# Side-chain changes in a nanobody against a RelE/ParE family toxin

A tryptophan on a strand near the N-terminus marks the site studied here, alongside helices bearing hydrophobic and charged side chains. The target is a RelE/ParE family toxin from a type II toxin-antitoxin system of Spirochaetales. All structures and binding outcomes here are computed, not measured.

Target sequence: MKILWSKDASDDLIEIISFIAERSGKKMARGIYFRIKEKVESVREFPATGRVVPELTSIGITEIHELIEPPWRIFYRIYQNEVRILAVIDGRRNIEEILYRKVIDGKLT

Starting nanobody: EVQLVESGGGLVRAGGSLRLSCAASLRLSEYPLAEMGWFRQDPGKEREFVAAIDWSLGFPSYPDSVKGRFTISKDNARNAVYLQMNNLKPEDTAVYYCAVFHGDFPYKGDAAYWGQGTQVTVSS

Modelled complex:
């Protein structure tokens, strides 16, 4: 199973890690970067391991899964030959509002 | 078409050093999580991961077999990566390939682009 990061998810991760590097130093940022990448790697063989996103289920969207590397939530979609990482969002933010905007903008495909 | 141009291979005695270079014709800044790095291969065997660096953040990765001896670095302006190989051993003899990955892990995923390879030979 191939793992692909959307541009938006890539930008999310770069922003998160850059902020941590600025506030907490490069060693901390590197550690978190690899923790997130390894969490994502864990779904390569069993993509359905992540639960369906509760905030999206309430509006009938069941195709989006998530992994949690606290405090971040990692959102992805499963295709026949690939897993596509769609967003990485701090779970303490208003996830519902952020995800609904992404649905409206067509960004969760 | 993207081209990866490797240089710096050659023959060196055990304990010696070499520096490999790889320049890409692709603008890697257009791929925020691109990783660029090096693999090596003995005839008849699978390619072995050697080193990679994240293009945006500059975080290097190495397997234990080369950690402490090899250093990967990047030059964003030249769109290039370098592999400094110190304390070379006969076991490091291989064809070294440059590769670019679009956000996948270098040791698990398929590279988007491969170079043609450069021979490194370490004599005892």
């Amino acid at each position: 199973m191939k793992i692909l990061w959307s541009k938006d998810a890539s930008d999310d991760l770069i922003e998160i890690i850059s902020f941590i590097a600025e506030r907490s130093g490069k060693k901390m940022a590197r550690g978190i970067y690899f923790r997130i990448k390894e969490k994502v790697e864990s779904v390569r063989e069993f993509p359905a391991t992540g639960r369906v996103v509760p905030e999206l289920t309430s509006i009938g969207i069941t195709e989006i899964h998530e992994l949690i590397e606290p405090p971040w939530r990692i959102f992805y979609r499963i295709y026949q030959n690939e897993v596509r990482i769609l967003a990485v969002i701090d779970g303490r933010r208003n996830i519902e509002e952020i995800l609904y905007r992404k649905v409206i903008d067509g960004k969760l495909t | 078409e993207v081209q990866l141009v490797e240089s710096g291979g050659g023959l060196v005695r055990a304990g010696g050093s070499l520096r490999l270079s790889c320049a890409a014709s692709l603008r890697l800044s257009e791929y925020p999580l691109a990783e660029m790095g090096w693999f090596r291969q003995d005839p008849g065997k699978e390619r072995e991961f050697v080193a990679a660096i994240d293009w945006s953040l500059g975080f290097p990765s190495y397997p234990d077999s080369v950690k402490g001896r090899f250093t990967i670095s990047k030059d964003n302006a030249r769109n290039a990566v370098y592999l400094q190989m110190n304390n070379l051993k006969p076991e490091d003899t291989a064809v070294y390939y440059c590769a670019v990955f679009h956000g996948d892990f270098p040791y698990k995923g398929d590279a988007a682009y491969w170079g043609q390879g450069t021979q490194v030979t370490v004599s005892s």

Numbering is sequential along each chain, rather than by an antibody scheme. Initially, the binder's CDR1 loop lies against target W5 and the adjoining helix, CDR2 surrounds target Y33, and CDR3 faces target K37, E38, E41 and R44. Each mutant is compared with the template, meaning the best design so far.

## 1. Positions 59 and 109

Changing F to P at position 59 and G to Y at position 109 is predicted to be very harmful to binding. In the template, F59 of CDR2 nestles among target I17, A29, R30, Y33 and F34, while G109 of CDR3 grazes target R44. The mutant cannot be placed reliably. Proline may distort CDR2, or tyrosine may crowd CDR3; neither is kept.

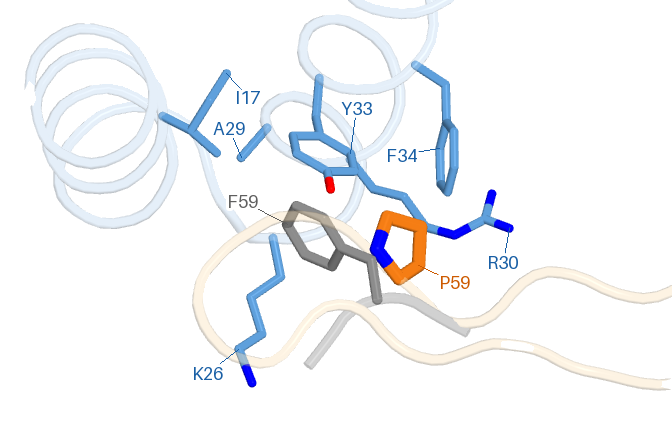
F to P at position 59, overlaid on the template's pose, with the old side chain gray, the new one orange and target residues including I17, Y33 and F34 blue. The close-ups each come from a single predicted structure, whose polar contacts are dashed; the text goes by what most predictions agree on, which may be fewer bonds.

## 2. Positions 105 and 107

With F to N at position 105 and Y to L at position 107, the nanobody is predicted to bind more tightly. Binder F105 rests against target K37, E38 and E41, whereas asparagine hydrogen-bonds to E41. Binder L107 gives up tyrosine's hydrogen bond to target E38, and binder E35 loses its bond to target Y33. A small amide may suit this charged surface better than a phenyl ring, although the changes are not separated. This mutant becomes the template.

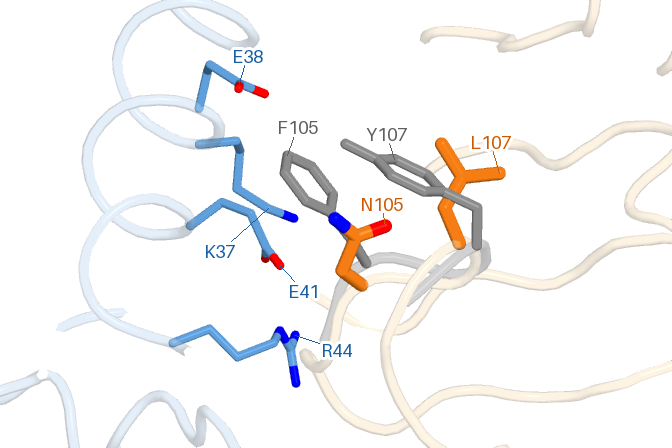
F to N at position 105 and Y to L at position 107, beside target K37, E38, E41 and R44.

## 3. Positions 33 and 104

The mutant with L to M at position 33 and D to G at position 104 binds better, according to the prediction. Methionine preserves leucine's contacts with target W5, S10 and L13, exchanging I14 for K37. Glycine surrenders aspartate's contact with target I3 and salt bridge to R44, and binder N105 and K108 lose contacts with target E41.

In return, the backbone of binder G103 hydrogen-bonds to target W5, and binder D110 lies against target I3 and bonds to its backbone. Added flexibility may let the loops settle along the strand. Both changes are carried forward.

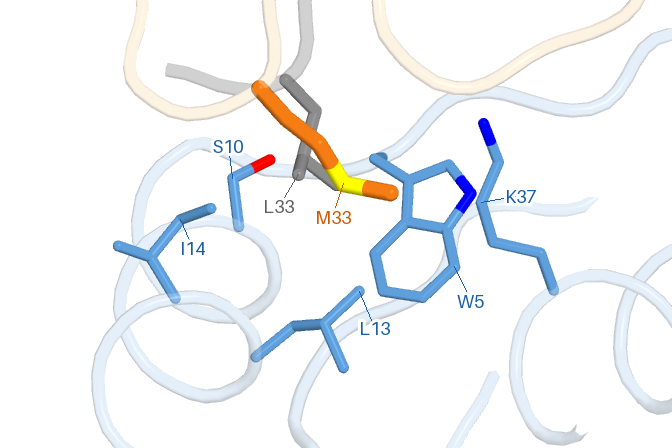
L to M at position 33, among target W5, S10, L13, I14 and K37.

## 4. Positions 59, 103 and 109

Combining F to I at position 59, G to D at position 103 and G to L at position 109 gives a much weaker predicted binder. No dependable arrangement emerges, so the responsible change is unknown. In the template, G103 bonds to target W5 and G109 brushes target K2; side chains might obstruct that approach to the strand. The template stands.

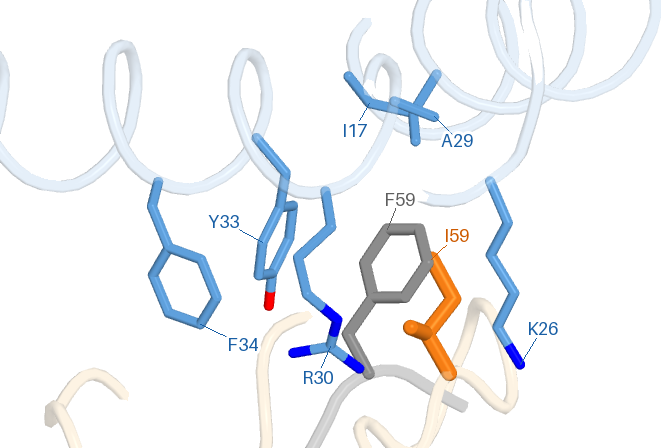
F to I at position 59, near target I17, R30, Y33 and F34.

## 5. Positions 56 and 108

Following S to A at position 56 and K to E at position 108, the modelled complex shows impaired binding. Alanine touches target I14 as serine does, but glutamate loses lysine's contact with target R44. The charge reversal may be unfavorable near target E41, though it is not tested alone. Neither change is retained.

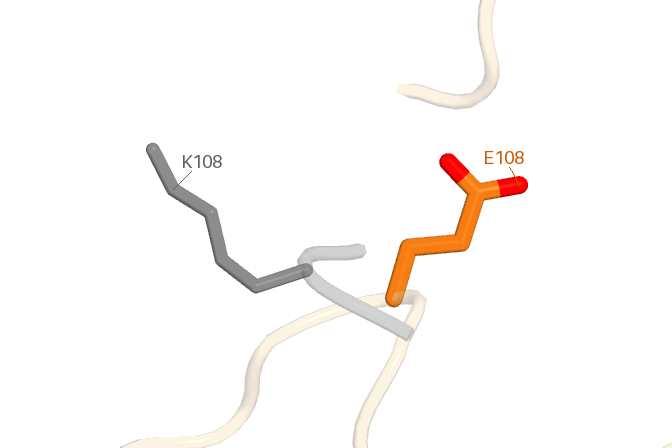
K to E at position 108, with the template overlaid on the new pose and no target residue close enough to draw.

## 6. Positions 104 and 109

Changing G to S at position 104 and G to A at position 109 is expected to weaken binding. Serine gains a hydrogen bond to the backbone of target I3, but binder D110 loses its hold on that residue. Binder position 109 now skims target R44 instead of K2, and binder K108 stops resting on R44. The new bond apparently fails to repay these losses, and the template is unchanged.

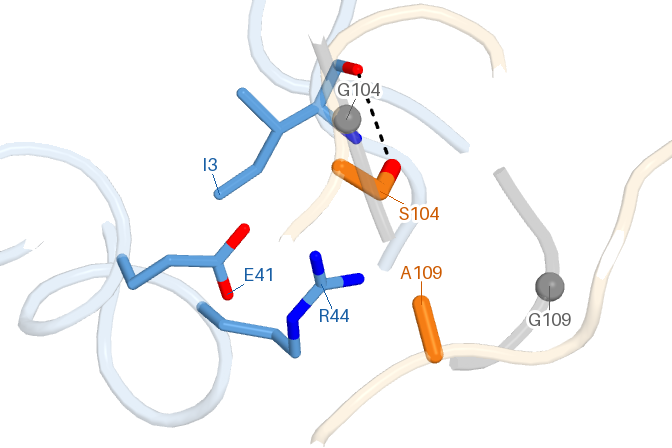
G to S at position 104 and G to A at position 109, with target I3, E41 and R44.

## 7. Positions 56 and 108

For predicted binding, S to G at position 56 with K to Y at position 108 is severely harmful. Glycine scarcely reaches target I14, which serine contacts, while tyrosine covers target E41 as well as R44. Binder E35 and N105 regain contacts, but binder D110 releases target I3. Looser contact with both helix and strand may outweigh the gains. The mutant is discarded.

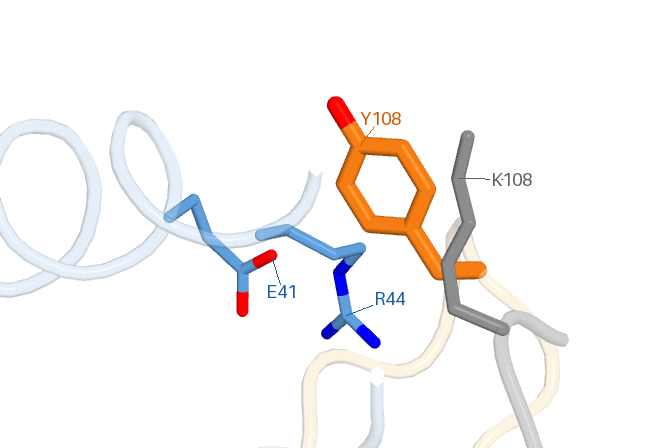
K to Y at position 108, beside target E41 and R44.

## 8. Positions 32 and 109

With P to V at position 32 and G to A at position 109, the nanobody is predicted to bind far more loosely. Valine, in CDR1, adds target K7 to proline's contact with S10, and alanine grazes target K2 as glycine does. The losses lie elsewhere: binder G103's bond to target W5, and the packing of binder L57 and D110 against target I14 and I3, respectively. Altered loop shape is a plausible cause. The template stays.

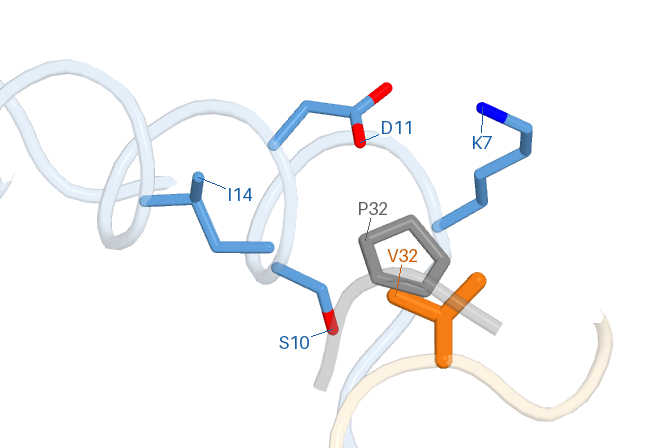
P to V at position 32, near target K7, S10, D11 and I14.

## 9. Positions 33 and 108

The mutant with M to L at position 33 and K to E at position 108 binds far worse in the prediction. Leucine returns from target K37 to I14, and glutamate again leaves target R44. Binder G103 and D110 also lose their bonds to the target strand. Since mutant 5 shares the glutamate without these losses, leucine may contribute to them. Neither change is adopted.

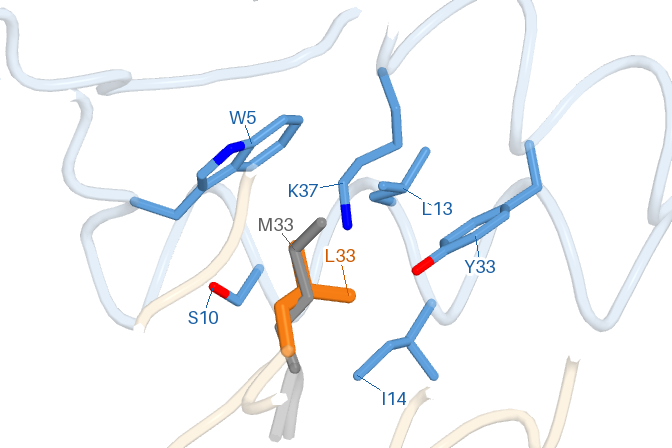
M to L at position 33, among target W5, S10, L13, I14 and K37.

## 10. Positions 60 and 110

Changing P to Y at position 60 and D to E at position 110 yields a weaker predicted binder. Binder position 60 keeps its backbone hydrogen bond to target R30. Glutamate preserves the salt bridge with target R44 but loses target I3, and binder G103's bond to target W5 disappears. The longer acid may shift CDR3 against the strand. The template is retained.

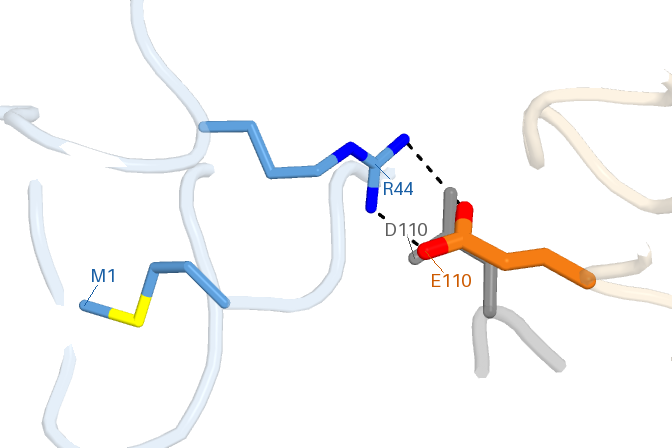
D to E at position 110, with the template overlaid on the new pose, near target M1 and R44.

## 11. Positions 59 and 110

Following F to Y at position 59 and D to Y at position 110, computed binding is greatly impaired, and the nanobody's placement is uncertain. Tyrosine cannot reproduce binder D110's salt bridge with target R44, and an added hydroxyl at position 59 might fit poorly near target I17 and F34. Either could matter; both changes are dropped.

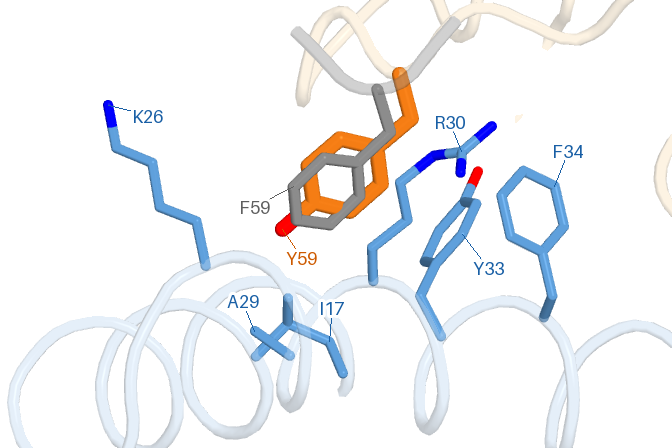
F to Y at position 59, near target I17, R30, Y33 and F34.

## 12. Positions 56 and 60

Changing S to R at position 56 and P to T at position 60 is expected to improve binding. Arginine lies against target I14, like serine, and threonine maintains the backbone bond to target R30. These unchanged contacts do not explain the gain. Both changes enter the template.

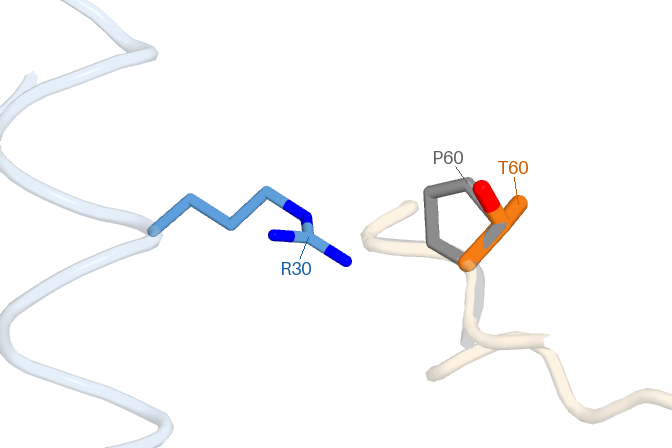
P to T at position 60, beside target R30.

## 13. Positions 56, 59 and 61

Together, R to H at position 56, F to I at position 59 and S to N at position 61 are beneficial for predicted binding. Histidine and asparagine preserve contacts with target I14 and F34, respectively. Isoleucine retains target R30, Y33 and F34 but no longer reaches I17 or A29. Elsewhere, binder P32 shifts from target S10 to S6, binder M33 gains a backbone bond to S10, and binder D110 keeps its bond to target I3 but stops packing there.

Position 59 therefore needs no aromatic ring in this setting, which points suspicion in mutant 4 toward the glycine changes. All three changes are carried forward.

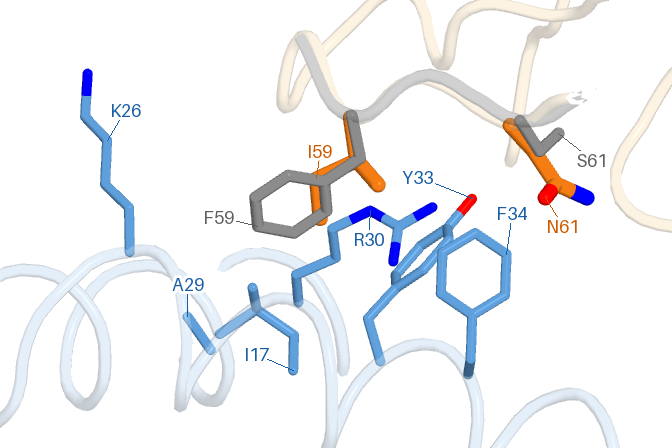
F to I at position 59 and S to N at position 61, near target R30, Y33 and F34.

## 14. Positions 57 and 110

With L to A at position 57 and D to E at position 110, the nanobody is predicted to bind about as well as the template. Alanine keeps target Y33 but loses I14 and I17, while glutamate forfeits aspartate's bonds and only brushes target R44. Binder M33 loses its bond to target S10, and binder K108 its salt bridge to target E41.

New strand contacts may compensate: binder G103 trades its bond to target W5 for one to the backbone of I3, while binder P32 and H102 meet target W5 and L4, respectively. The template remains.

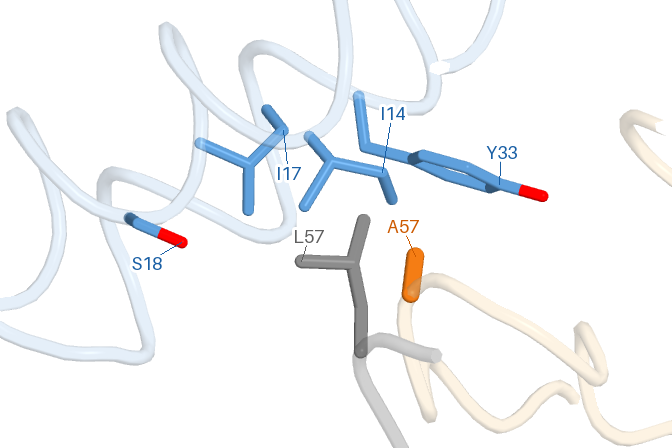
L to A at position 57, with target I14, I17, S18 and Y33.

## 15. Positions 54, 57 and 103

The mutant with D to Y at position 54, L to V at position 57 and G to E at position 103 is computed to bind far worse. It has no trustworthy placement. Each change disturbs an engaged binder residue: D54 hydrogen-bonds to target Y33, L57 spans target I14, I17 and Y33, and G103 bonds to target W5. Their effects cannot be separated, and none is kept.

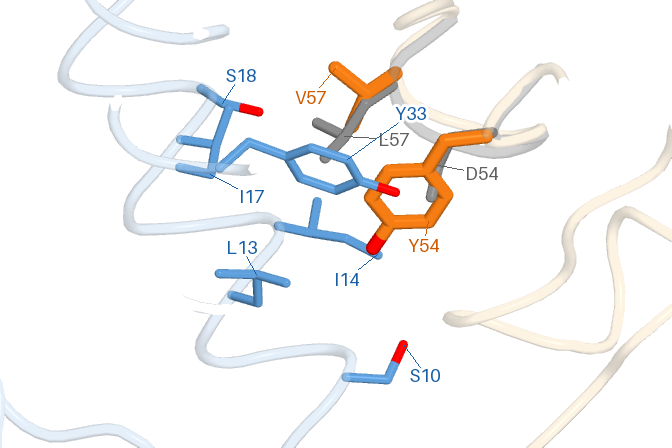
L to V at position 57 and D to Y at position 54, overlaid on the template's pose near target I14, I17 and Y33.

## 16. Positions 33 and 110

Changing M to L at position 33 and D to E at position 110 makes a weaker predicted binder. Leucine touches the same residues as methionine but lacks the backbone bond to target S10. Glutamate keeps the salt bridge to target R44, loses target I3 and approaches the like-charged target E41. Binder G103 also loses its bond to target W5, and binder K108 its packing against R44. Repulsion and lost hydrogen bonds may both contribute. The template stands.

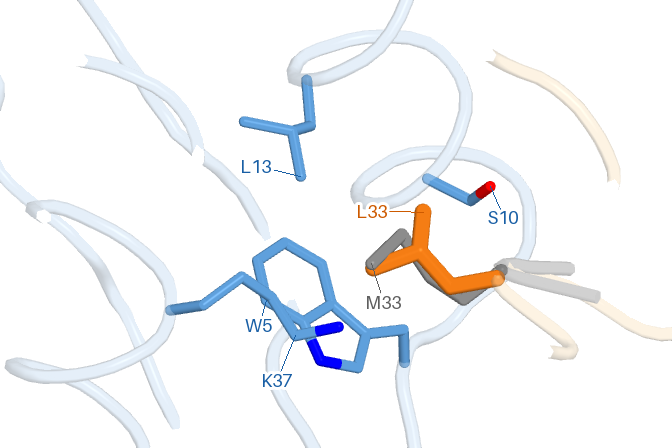
M to L at position 33, among target W5, S10, L13 and K37.

## 17. Positions 32 and 109

Following P to L at position 32 and G to K at position 109, modelled binding is greatly impaired. Proline rests on target S6 and K7, whereas leucine merely skims K7 and S10; lysine loses glycine's faint contact with target K2. Binder M33 withdraws from target W5 and S10, although binder E35 and N105 regain hydrogen bonds. Proline's rigidity may help position its neighbor. The mutant is rejected.

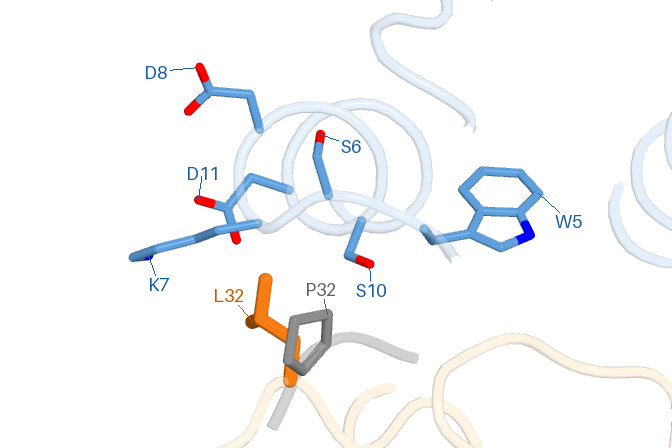
P to L at position 32, near target W5, S6, K7 and S10.

## What the predictions favor

The best design is mutant 13, which builds on mutants 2, 3 and 12 and is predicted to bind far better than the starting nanobody.

Final sequence: EVQLVESGGGLVRAGGSLRLSCAASLRLSEYPMAEMGWFRQDPGKEREFVAAIDWHLGITNYPDSVKGRFTISKDNARNAVYLQMNNLKPEDTAVYYCAVFHGGNPLKGDAAYWGQGTQVTVSS

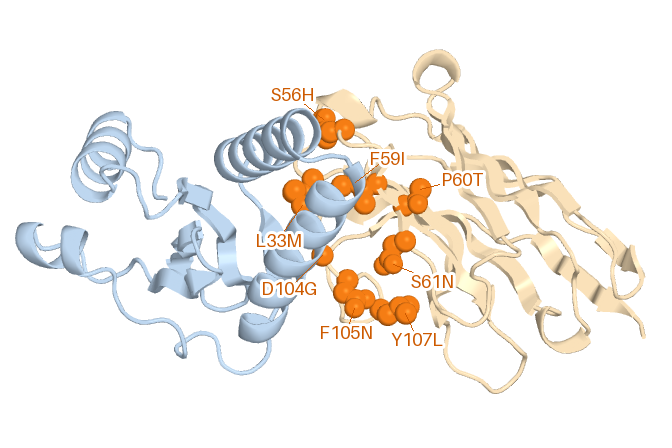
The final complex, with the target pale blue, the binder pale orange and side chains that differ from the start as orange spheres.

Because every mutant combines changes, preferences at single positions are inferences. In CDR1, the predictions favor rigid P32 and flexible, hydrophobic M33 against target W5, S10 and L13. Binder E35, never varied, pairs with target K37.

In CDR2, they favor a nonpolar side chain at position 59 against target Y33 and F34, with isoleucine sufficient, and D54 bonded to target Y33. Binder H56 and L57 cover target I14, though alanine is tolerated at 57 in one combination. Position 60 bonds to target R30 through its backbone with every side chain tried.

In CDR3, they favor glycines at 103, 104 and 109, K108 opposite target E41, and a short acid at 110 linking target R44 with the backbone of target I3. They argue against combinations that replace those glycines, K108 or P32, or that give up hydrogen bonds to the target strand without compensation.